The target is ribonuclease VapC from Enterobacterales, and the binder is a nanobody.

Target sequence: MYMFDTNTVSHLFRQHPQVLNVMEKLPPSAVCISSVTEAELLYGVAKRRNKALQSMVEAFLAAVTVYAWDSEAARCYGEMRATMERKGKIMGAIDQLIAAHAQSRGATLVTNDRAFAMVPGLAVEDWTR

Starting nanobody, with both chains numbered sequentially from their first residue: QVQLQESGGGLVQAGGSLRLSCAASGRTSNIWNMGWFRKAPGKEREFVAAITRRKGNTYYADSVKGRFAFSRDNAKNTVYLQMNSLKPEDTAVYYCVASHFLITEEFVGSKKLYWGQGTQVTVSS

Structure prediction before any mutation:
């Protein structure tokens, strides 16, 4: 199971060749997003008021599994945030919610943001490389 | 590889209906969406409609919303486009498409789309 962050979805929309090459090997059941990422995509649509973006977001949300950010994600988040703060590691709030969600589901987070490497035990892949 | 076989095109009077079918075969497990594009003489290919394979969600071009309805039969790996209230401007060759990702107007030129051979739809006045 692969969970995409917002940046990876943006690369898909731009038809990044390496991201597309990985995608074409996978069934749609292998890909998910957090409802946090869904919220970011919908914010982008509302902010930009662009029909092309709206169409792509609509089609993407129709095709992939969206998991609600739930109590298991919250438990992982509390432990993750506390551990990272004790180590002096700072992560943006949205990114930390997504990292906790991926970990709570045993998913590999797909992102090109190197900040996620600071999360202990999180499986991370970068499909842009 | 994925192979696509269309059927159901033909000649119909304005206001009439047709039902297009597209059967998919080959490696279909990695197909995310199936859909339809159309090409009228002297025009570029345009997006008509798509259906997501996993969820069965449909989305349509504005020009066909409310008139066309997309459905599927997963047991037969077949999708259907019911076309109602047809207009002369719907006259085109209709191509079934399959994709490992999205089917939208933005992806019409992608080499990652599989295309059927097309079926002619002609709507007379």
């Amino acid at each position: 199971m692969y969970m995409f962050d917002t940046n990876t979805v943006s690369h898909l929309f731009r038809q990044h060749p390496q991201v597309l090459n990985v995608m074409e090997k996978l069934p749609p059941s292998a890909v998910c997003i957090s409802s946090v990422t869904e919220a970011e995509l919908l914010y982008g649509v509302a902010k930009r008021r662009n029909k092309a973006l709206q169409s792509m977001v609509e089609a993407f949300l129709a095709a992939v599994t969206v998991y609600a950010w739930d109590s298991e994600a919250a438990r992982c988040y509390g432990e993750m945030r506390a551990t990272m703060e004790r180590k002096g590691k700072i992560m943006g709030a949205i990114d930390q919610l997504i990292a906790a969600h991926a970990q709570s589901r045993g998913a590999t987070l797909v992102t090109n943001d190197r900040a996620f490497a600071m999360v202990p035990g999180l499986a991370v892949e970068d499909w842009t490389r | 590889q994925v192979q696509l076989q269309e059927s159901g095109g033909g000649l119909v009077q304005a206001g009439g209906s047709l039902r297009l079918s597209c059967a998919a075969s080959g490696r279909t497990s990695n197909i995310w969406n199936m859909g339809w594009f159309r090409k009228a003489p002297g025009k570029e290919r345009e997006f008509v409609a798509a259906i997501t394979r996993r969820k069965g969600n449909t989305y349509y071009a504005d020009s066909v919303k409310g008139r066309f309805a997309f459905s599927r039969d997963n047991a037969k790996n077949t999708v259907y486009l019911q076309m109602n209230s047809l207009k002369p401007e719907d006259t085109a060759v209709y191509y079934c498409v399959a994709s490992h990702f999205l089917i939208t107007e933005e992806f019409v030129g992608s080499k990652k789309l599989y295309w059927g051979q097309g079926t002619q739809v002609t709507v007379s006045s």

Everything below was computed, not measured: the complexes are predicted structures, and binding was judged from how their interfaces scored.

The first variant combined two swaps, I31M in CDR1 and E106R in CDR3. I31 sat lightly against the target's P28, while E106 lay against its A52. Together the swaps were predicted to be unfavorable for binding, so the starting nanobody remained the working design. The model did not settle on a reliable arrangement, so the new contacts could not be read. E106R reversed a charge, which may have mattered, but the pair cannot be separated.

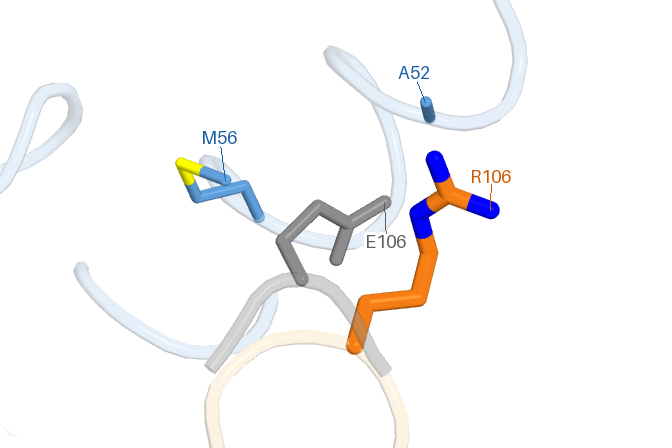
E106R beside the target's A52 and M56, with the old side chain in gray, the new one in orange and the target's residues in blue. Each close-up shows one of several predicted models, with close polar atoms joined by dashes; the text goes by what most predictions agree on, which may be fewer bonds.

W32P changed a CDR1 tryptophan that nestled among the target's M23, P28, V31, A63 and V64, and whose side chain hydrogen-bonded to the backbone of L26. Edited this way, the nanobody was predicted to bind far less strongly, and W32 stayed. No trustworthy pose emerged to show what P32 touched. Proline is much smaller and has no side-chain hydrogen-bond donor, so it probably could not replace tryptophan's broad contact.

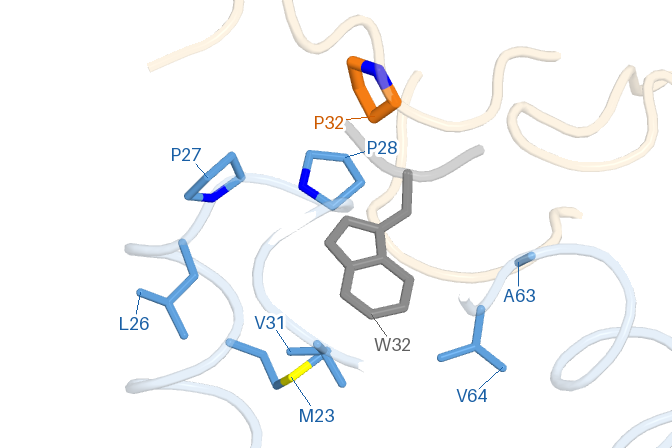
W32P among the target's M23, L26, P27, P28, V31, A63 and V64.

The next variant carried T104W and E106Y, both in CDR3. T104 made only slight contact with the target's M56 and A59, and E106 rested on A52. Binding to the target was examined for the pair, and the predicted result was a loss relative to the working design, which was kept. The placement was too uncertain to interpret. Two large aromatic rings may have been too bulky here, though neither swap was tested alone.

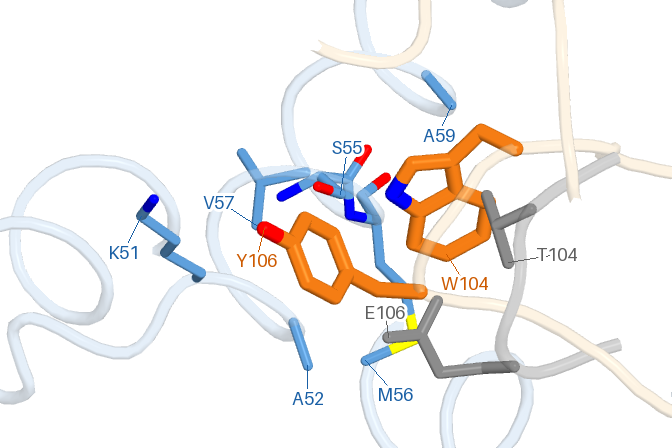
T104W and E106Y, laid onto the earlier design's pose, near the target's K51, A52, S55, M56, V57 and A59.

T104V and K112L came together, again in CDR3. T104 still had its slight contact with M56 and A59; K112 lay against the target's E24 and formed a salt bridge with it. The pair was predicted to be strongly favorable for binding, and both swaps entered the working design. V104 stayed lightly placed near S55, M56 and A59, while L112 covered L20 and E24. Elsewhere, F107 reached F13 and K111 hydrogen-bonded to N21. Greasy contact with L20 may have outweighed the lost salt bridge, but the gain belongs to the pair.

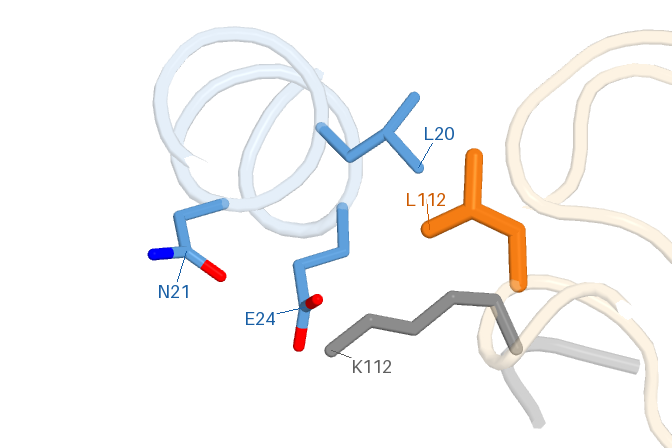
K112L beside the target's L20, N21 and E24.

R54L altered CDR2, where R54 lay over the target's P28 and S29 and, in the working design, hydrogen-bonded to T65. With this swap, the nanobody was predicted to bind more strongly, and L54 was carried forward. L54 kept the contacts with P28 and S29 but lost the hydrogen bond. An uncharged, greasy side chain probably suited the proline surface better than arginine did.

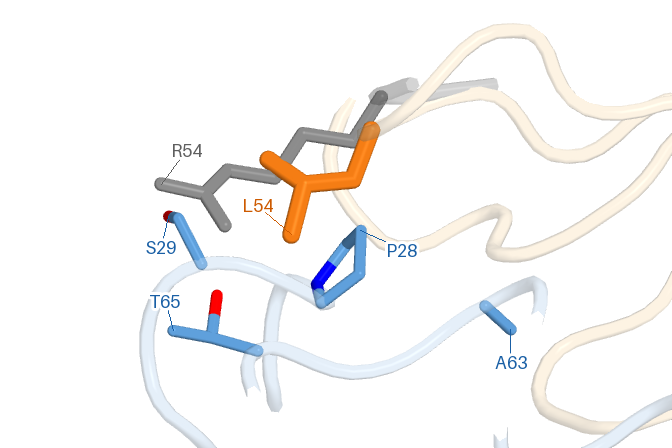
R54L beside the target's P28, S29, A63 and T65.

Another CDR1 variant joined I31M to W32L. I31 brushed the target's P28, and W32 filled the space among M23, P28, V31, A63 and V64. Binding was examined for this pair, and the predicted result was a large loss relative to the working design, which did not change. The contacts of M31 and L32 could not be read with confidence. Leucine is greasy but smaller than tryptophan and cannot hydrogen-bond through its side chain, a plausible weakness, although I31M may have contributed.

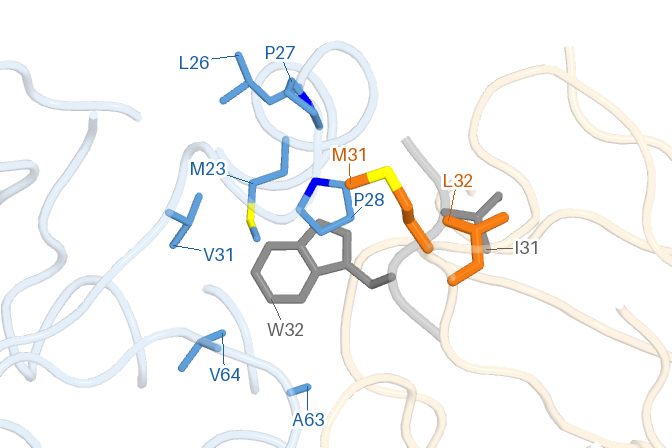
I31M and W32L near the target's M23, L26, P27, P28, V31, A63 and V64.

F107H exchanged one CDR3 aromatic ring for another. F107 lay against the target's F13, Q15 and M56. The swap was predicted to be neutral for binding, and F107 was retained. H107 kept all three neighbors and added a side-chain hydrogen bond to the backbone of F13, while S110 gained one to Q15. Histidine is more polar than phenylalanine, so those bonds may merely have offset weaker greasy contact.

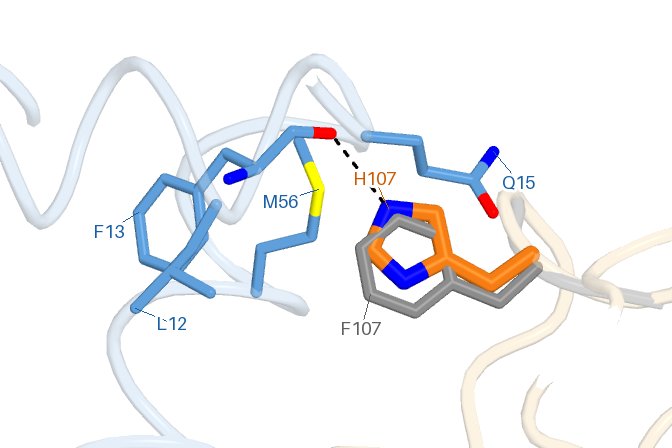
F107H beside the target's L12, F13, Q15 and M56.

N33A shortened a CDR1 side chain that only grazed the target's A63. The nanobody edited by N33A was predicted to bind more strongly, so A33 joined the working design. A33 itself had no lasting contact with the target. Y59 gained A62, while W32 lost A63 and L102 lost M56. Perhaps a polar asparagine with so little to hold was a poor fit beside alanine, but the contacts do not clearly explain the gain.

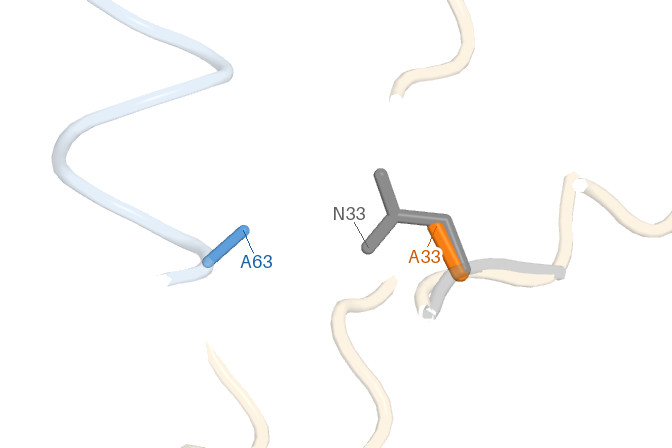
N33A near the target's A63.

H100I and F101Y changed neighboring CDR3 residues together. H100 lay against the target's E24, and F101 sat among L12, F13, M23 and F60. Binding was examined for the pair, and the predicted result was a loss relative to the working design, which kept H100 and F101. I100 still met E24; Y101 touched L12, L20 and M23 but no longer F13 or F60. In CDR1, N30 lost contacts with K25 and L26, and W32 lost its hydrogen bond to L26. Tyrosine's added hydroxyl may have suited this greasy pocket poorly, though H100I cannot be excluded.

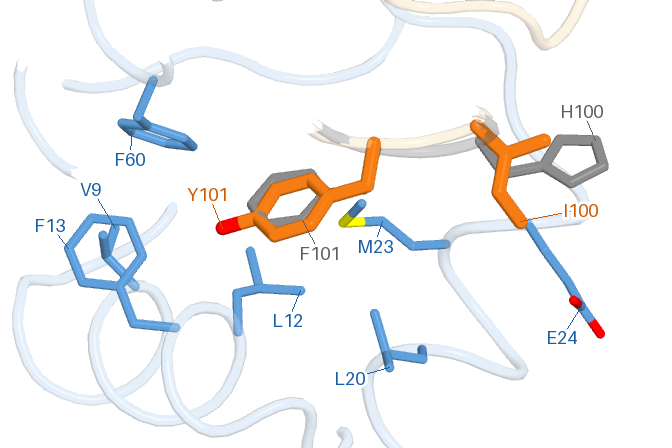
H100I and F101Y near the target's V9, L12, F13, L20, M23, E24 and F60.

S29E put an acidic side chain in CDR1, where S29 sat loosely by the target's P27 and P28. The swap was predicted to be neutral for binding, and S29 stayed. E29 had the same slight contacts. A charge at a spot that touches so little probably had little to gain or lose.

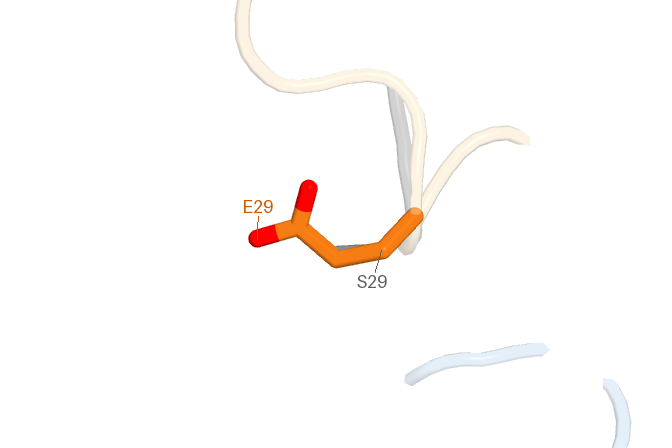
S29E, with no target residue close enough to be drawn.

S29R tested a basic side chain at the same position, again replacing a serine loosely set by P27 and P28. With S29R, the nanobody was predicted to bind about as strongly as before, and the working design was unchanged. R29 settled against P27, while Y59 lost its contact with A62. The longer side chain's extra contact may have been canceled by that loss.

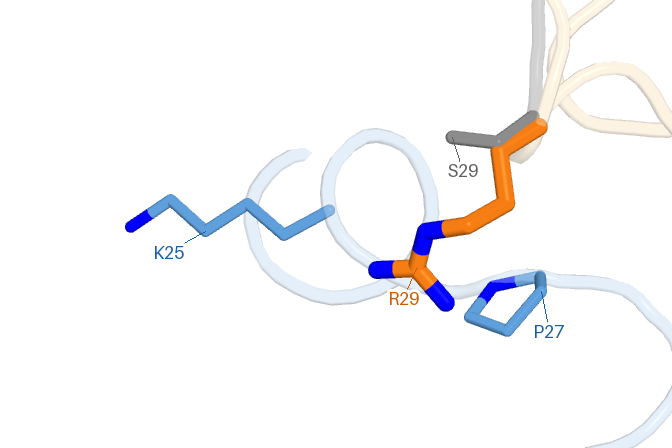
S29R near the target's K25 and P27.

E106A trimmed the CDR3 glutamate that lay against the target's A52. Binding was examined for this variant, and the predicted result was parity with the working design, which kept E106. A106 only skimmed Q15 and M56. The acidic group therefore seems to have contributed little in the model.

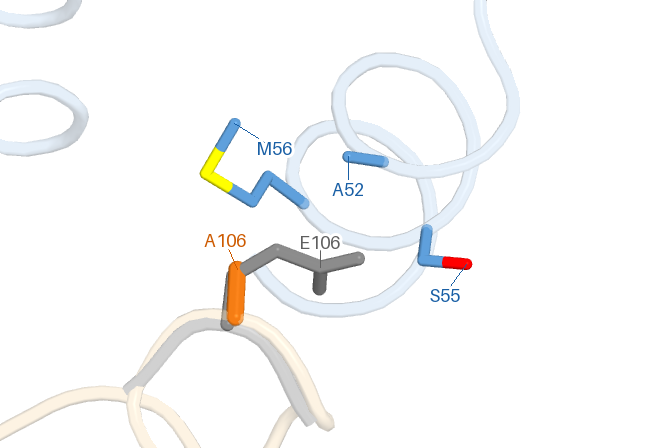
E106A near the target's A52, S55 and M56.

T52W enlarged a CDR2 side chain. T52 touched the target's A62 and A63 and hydrogen-bonded to the backbone of A62. The swap was predicted to be unfavorable for binding, so T52 remained. W52 kept A62 and A63, added A59 and hydrogen-bonded to that residue's backbone instead. But N57 lost its bond to A62, Y59 lost A59, and V104 lost M56. Tryptophan's bulk probably disturbed its neighbors more than its own contacts repaid.

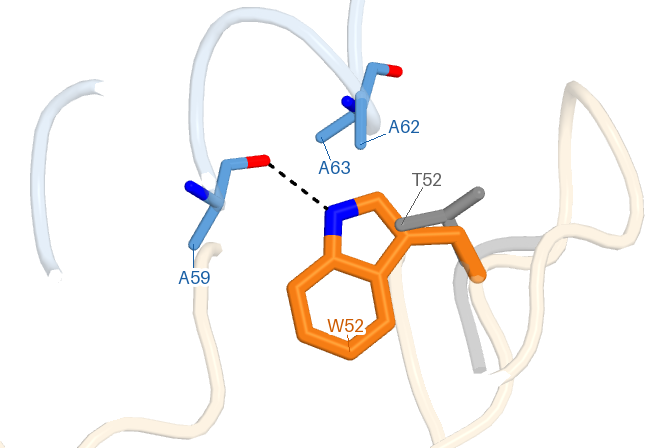
T52W beside the target's A59, A62 and A63.

S29I placed a greasy side chain where S29 had sat lightly by P27 and P28. Edited by S29I, the nanobody was predicted to bind far less strongly, and S29 was kept. I29 held no lasting contact with the target. R53 gained contacts with P28 and A63, but N30 lost K25 and L26, and W32 lost M23. Since glutamate and arginine were both tolerated here, greasiness without a partner is a likelier problem than size.

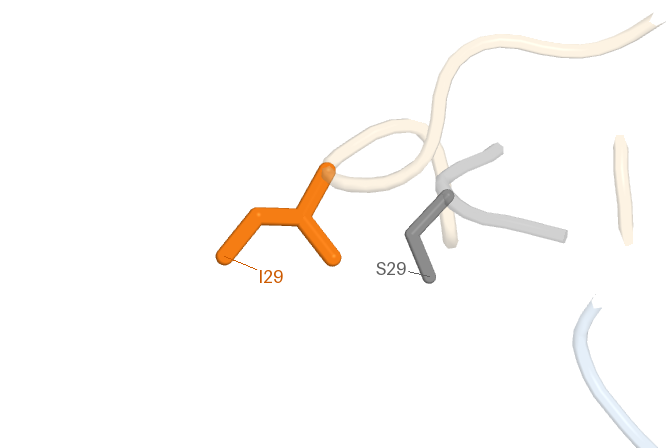
S29I, with the old nanobody laid onto the new pose and no target residue close enough to be drawn.

L54S shortened the CDR2 leucine that covered the target's P28 and S29. Binding was examined for the L54S variant, and the predicted result was a loss relative to the working design, where L54 stayed. S54 kept only P28. W32 regained A63 and H100 hydrogen-bonded to the backbone of E24, yet neither made up the difference. Serine is probably too small and polar to cover this surface well.

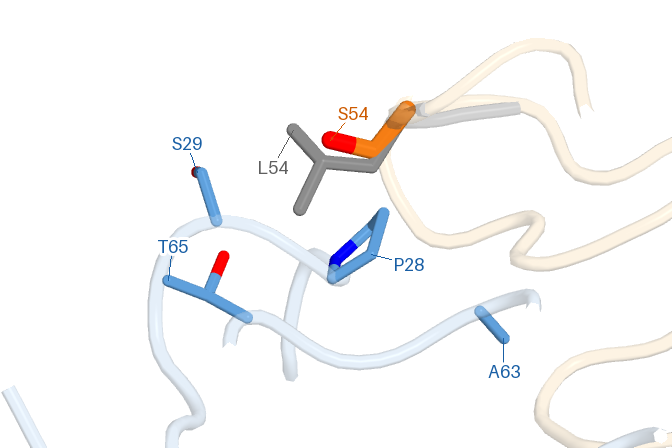
L54S near the target's P28, S29, A63 and T65.

E106I put a branched, greasy side chain in place of the glutamate resting on A52. The swap was predicted to be strongly unfavorable for binding, and E106 was retained. I106 had no stable partner on the target; N30 lost its bond to K25, T52 lost A63, and N57 lost its bond to A62. Because alanine was tolerated here, the missing charge alone is a poor explanation. Unpartnered greasy bulk is a more likely one.

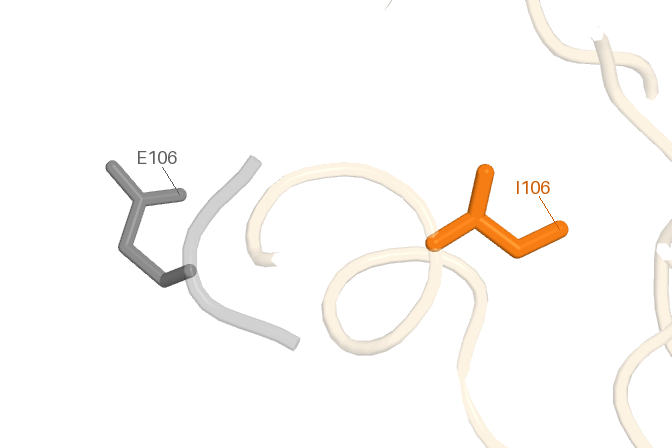
E106I, with the old nanobody laid onto the new pose and no target residue close enough to be drawn.

N57L replaced a CDR2 asparagine that lay against the target's A62 and hydrogen-bonded to its backbone. With N57L, the nanobody was predicted to bind about as strongly as the working design, which was left as it was. L57 still covered A62 but lost the hydrogen bond, and Y59 lost A62, while H100 gained a bond to the backbone of E24. Greasy contact may have compensated for the missing polar one.

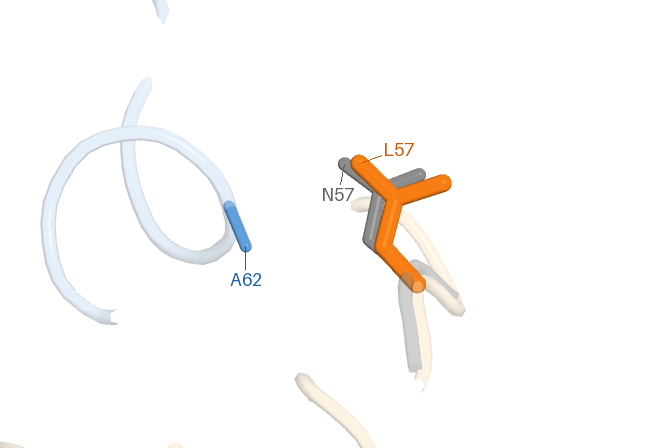
N57L beside the target's A62.

The best design overall was therefore the working design with N33A, R54L, T104V and K112L, predicted to bind far more strongly than the starting nanobody.

Final sequence: QVQLQESGGGLVQAGGSLRLSCAASGRTSNIWAMGWFRKAPGKEREFVAAITRLKGNTYYADSVKGRFAFSRDNAKNTVYLQMNSLKPEDTAVYYCVASHFLIVEEFVGSKLLYWGQGTQVTVSS

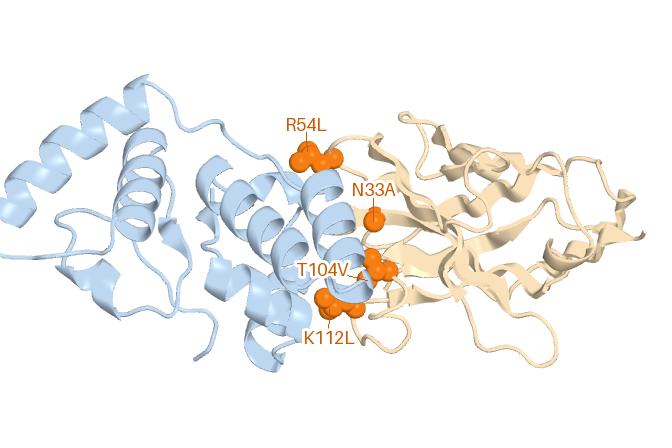
The whole final complex, with the target in pale blue, the nanobody in pale orange and the changed side chains as orange spheres.

For this target, the predictions favor a broad greasy interface held in place by a few hydrogen bonds. W32 is its clearest anchor: keep a large aromatic side chain that can also bond to the backbone of L26. Proline was predicted to be much worse, as was leucine, though leucine came with I31M. Position 54 needs a greasy side chain over P28 and S29, where leucine was favored over both arginine and serine. At 112, leucine beside L20 looks promising, but its evidence is shared with T104V. F101 fits a greasy pocket and is best left alone, with the caution that F101Y was tried only alongside H100I.

Position 52 favors a compact threonine over tryptophan, and position 33 favors a small alanine. Some sites are more forgiving: 107 accepted phenylalanine or histidine, and 57 accepted asparagine or leucine. Position 29 tolerated serine or either charge, and 106 tolerated glutamate or alanine, but isoleucine was predicted to be strongly harmful at both. The broader lesson is to put greasy side chains where the target offers a greasy partner, and to avoid them where they would have none.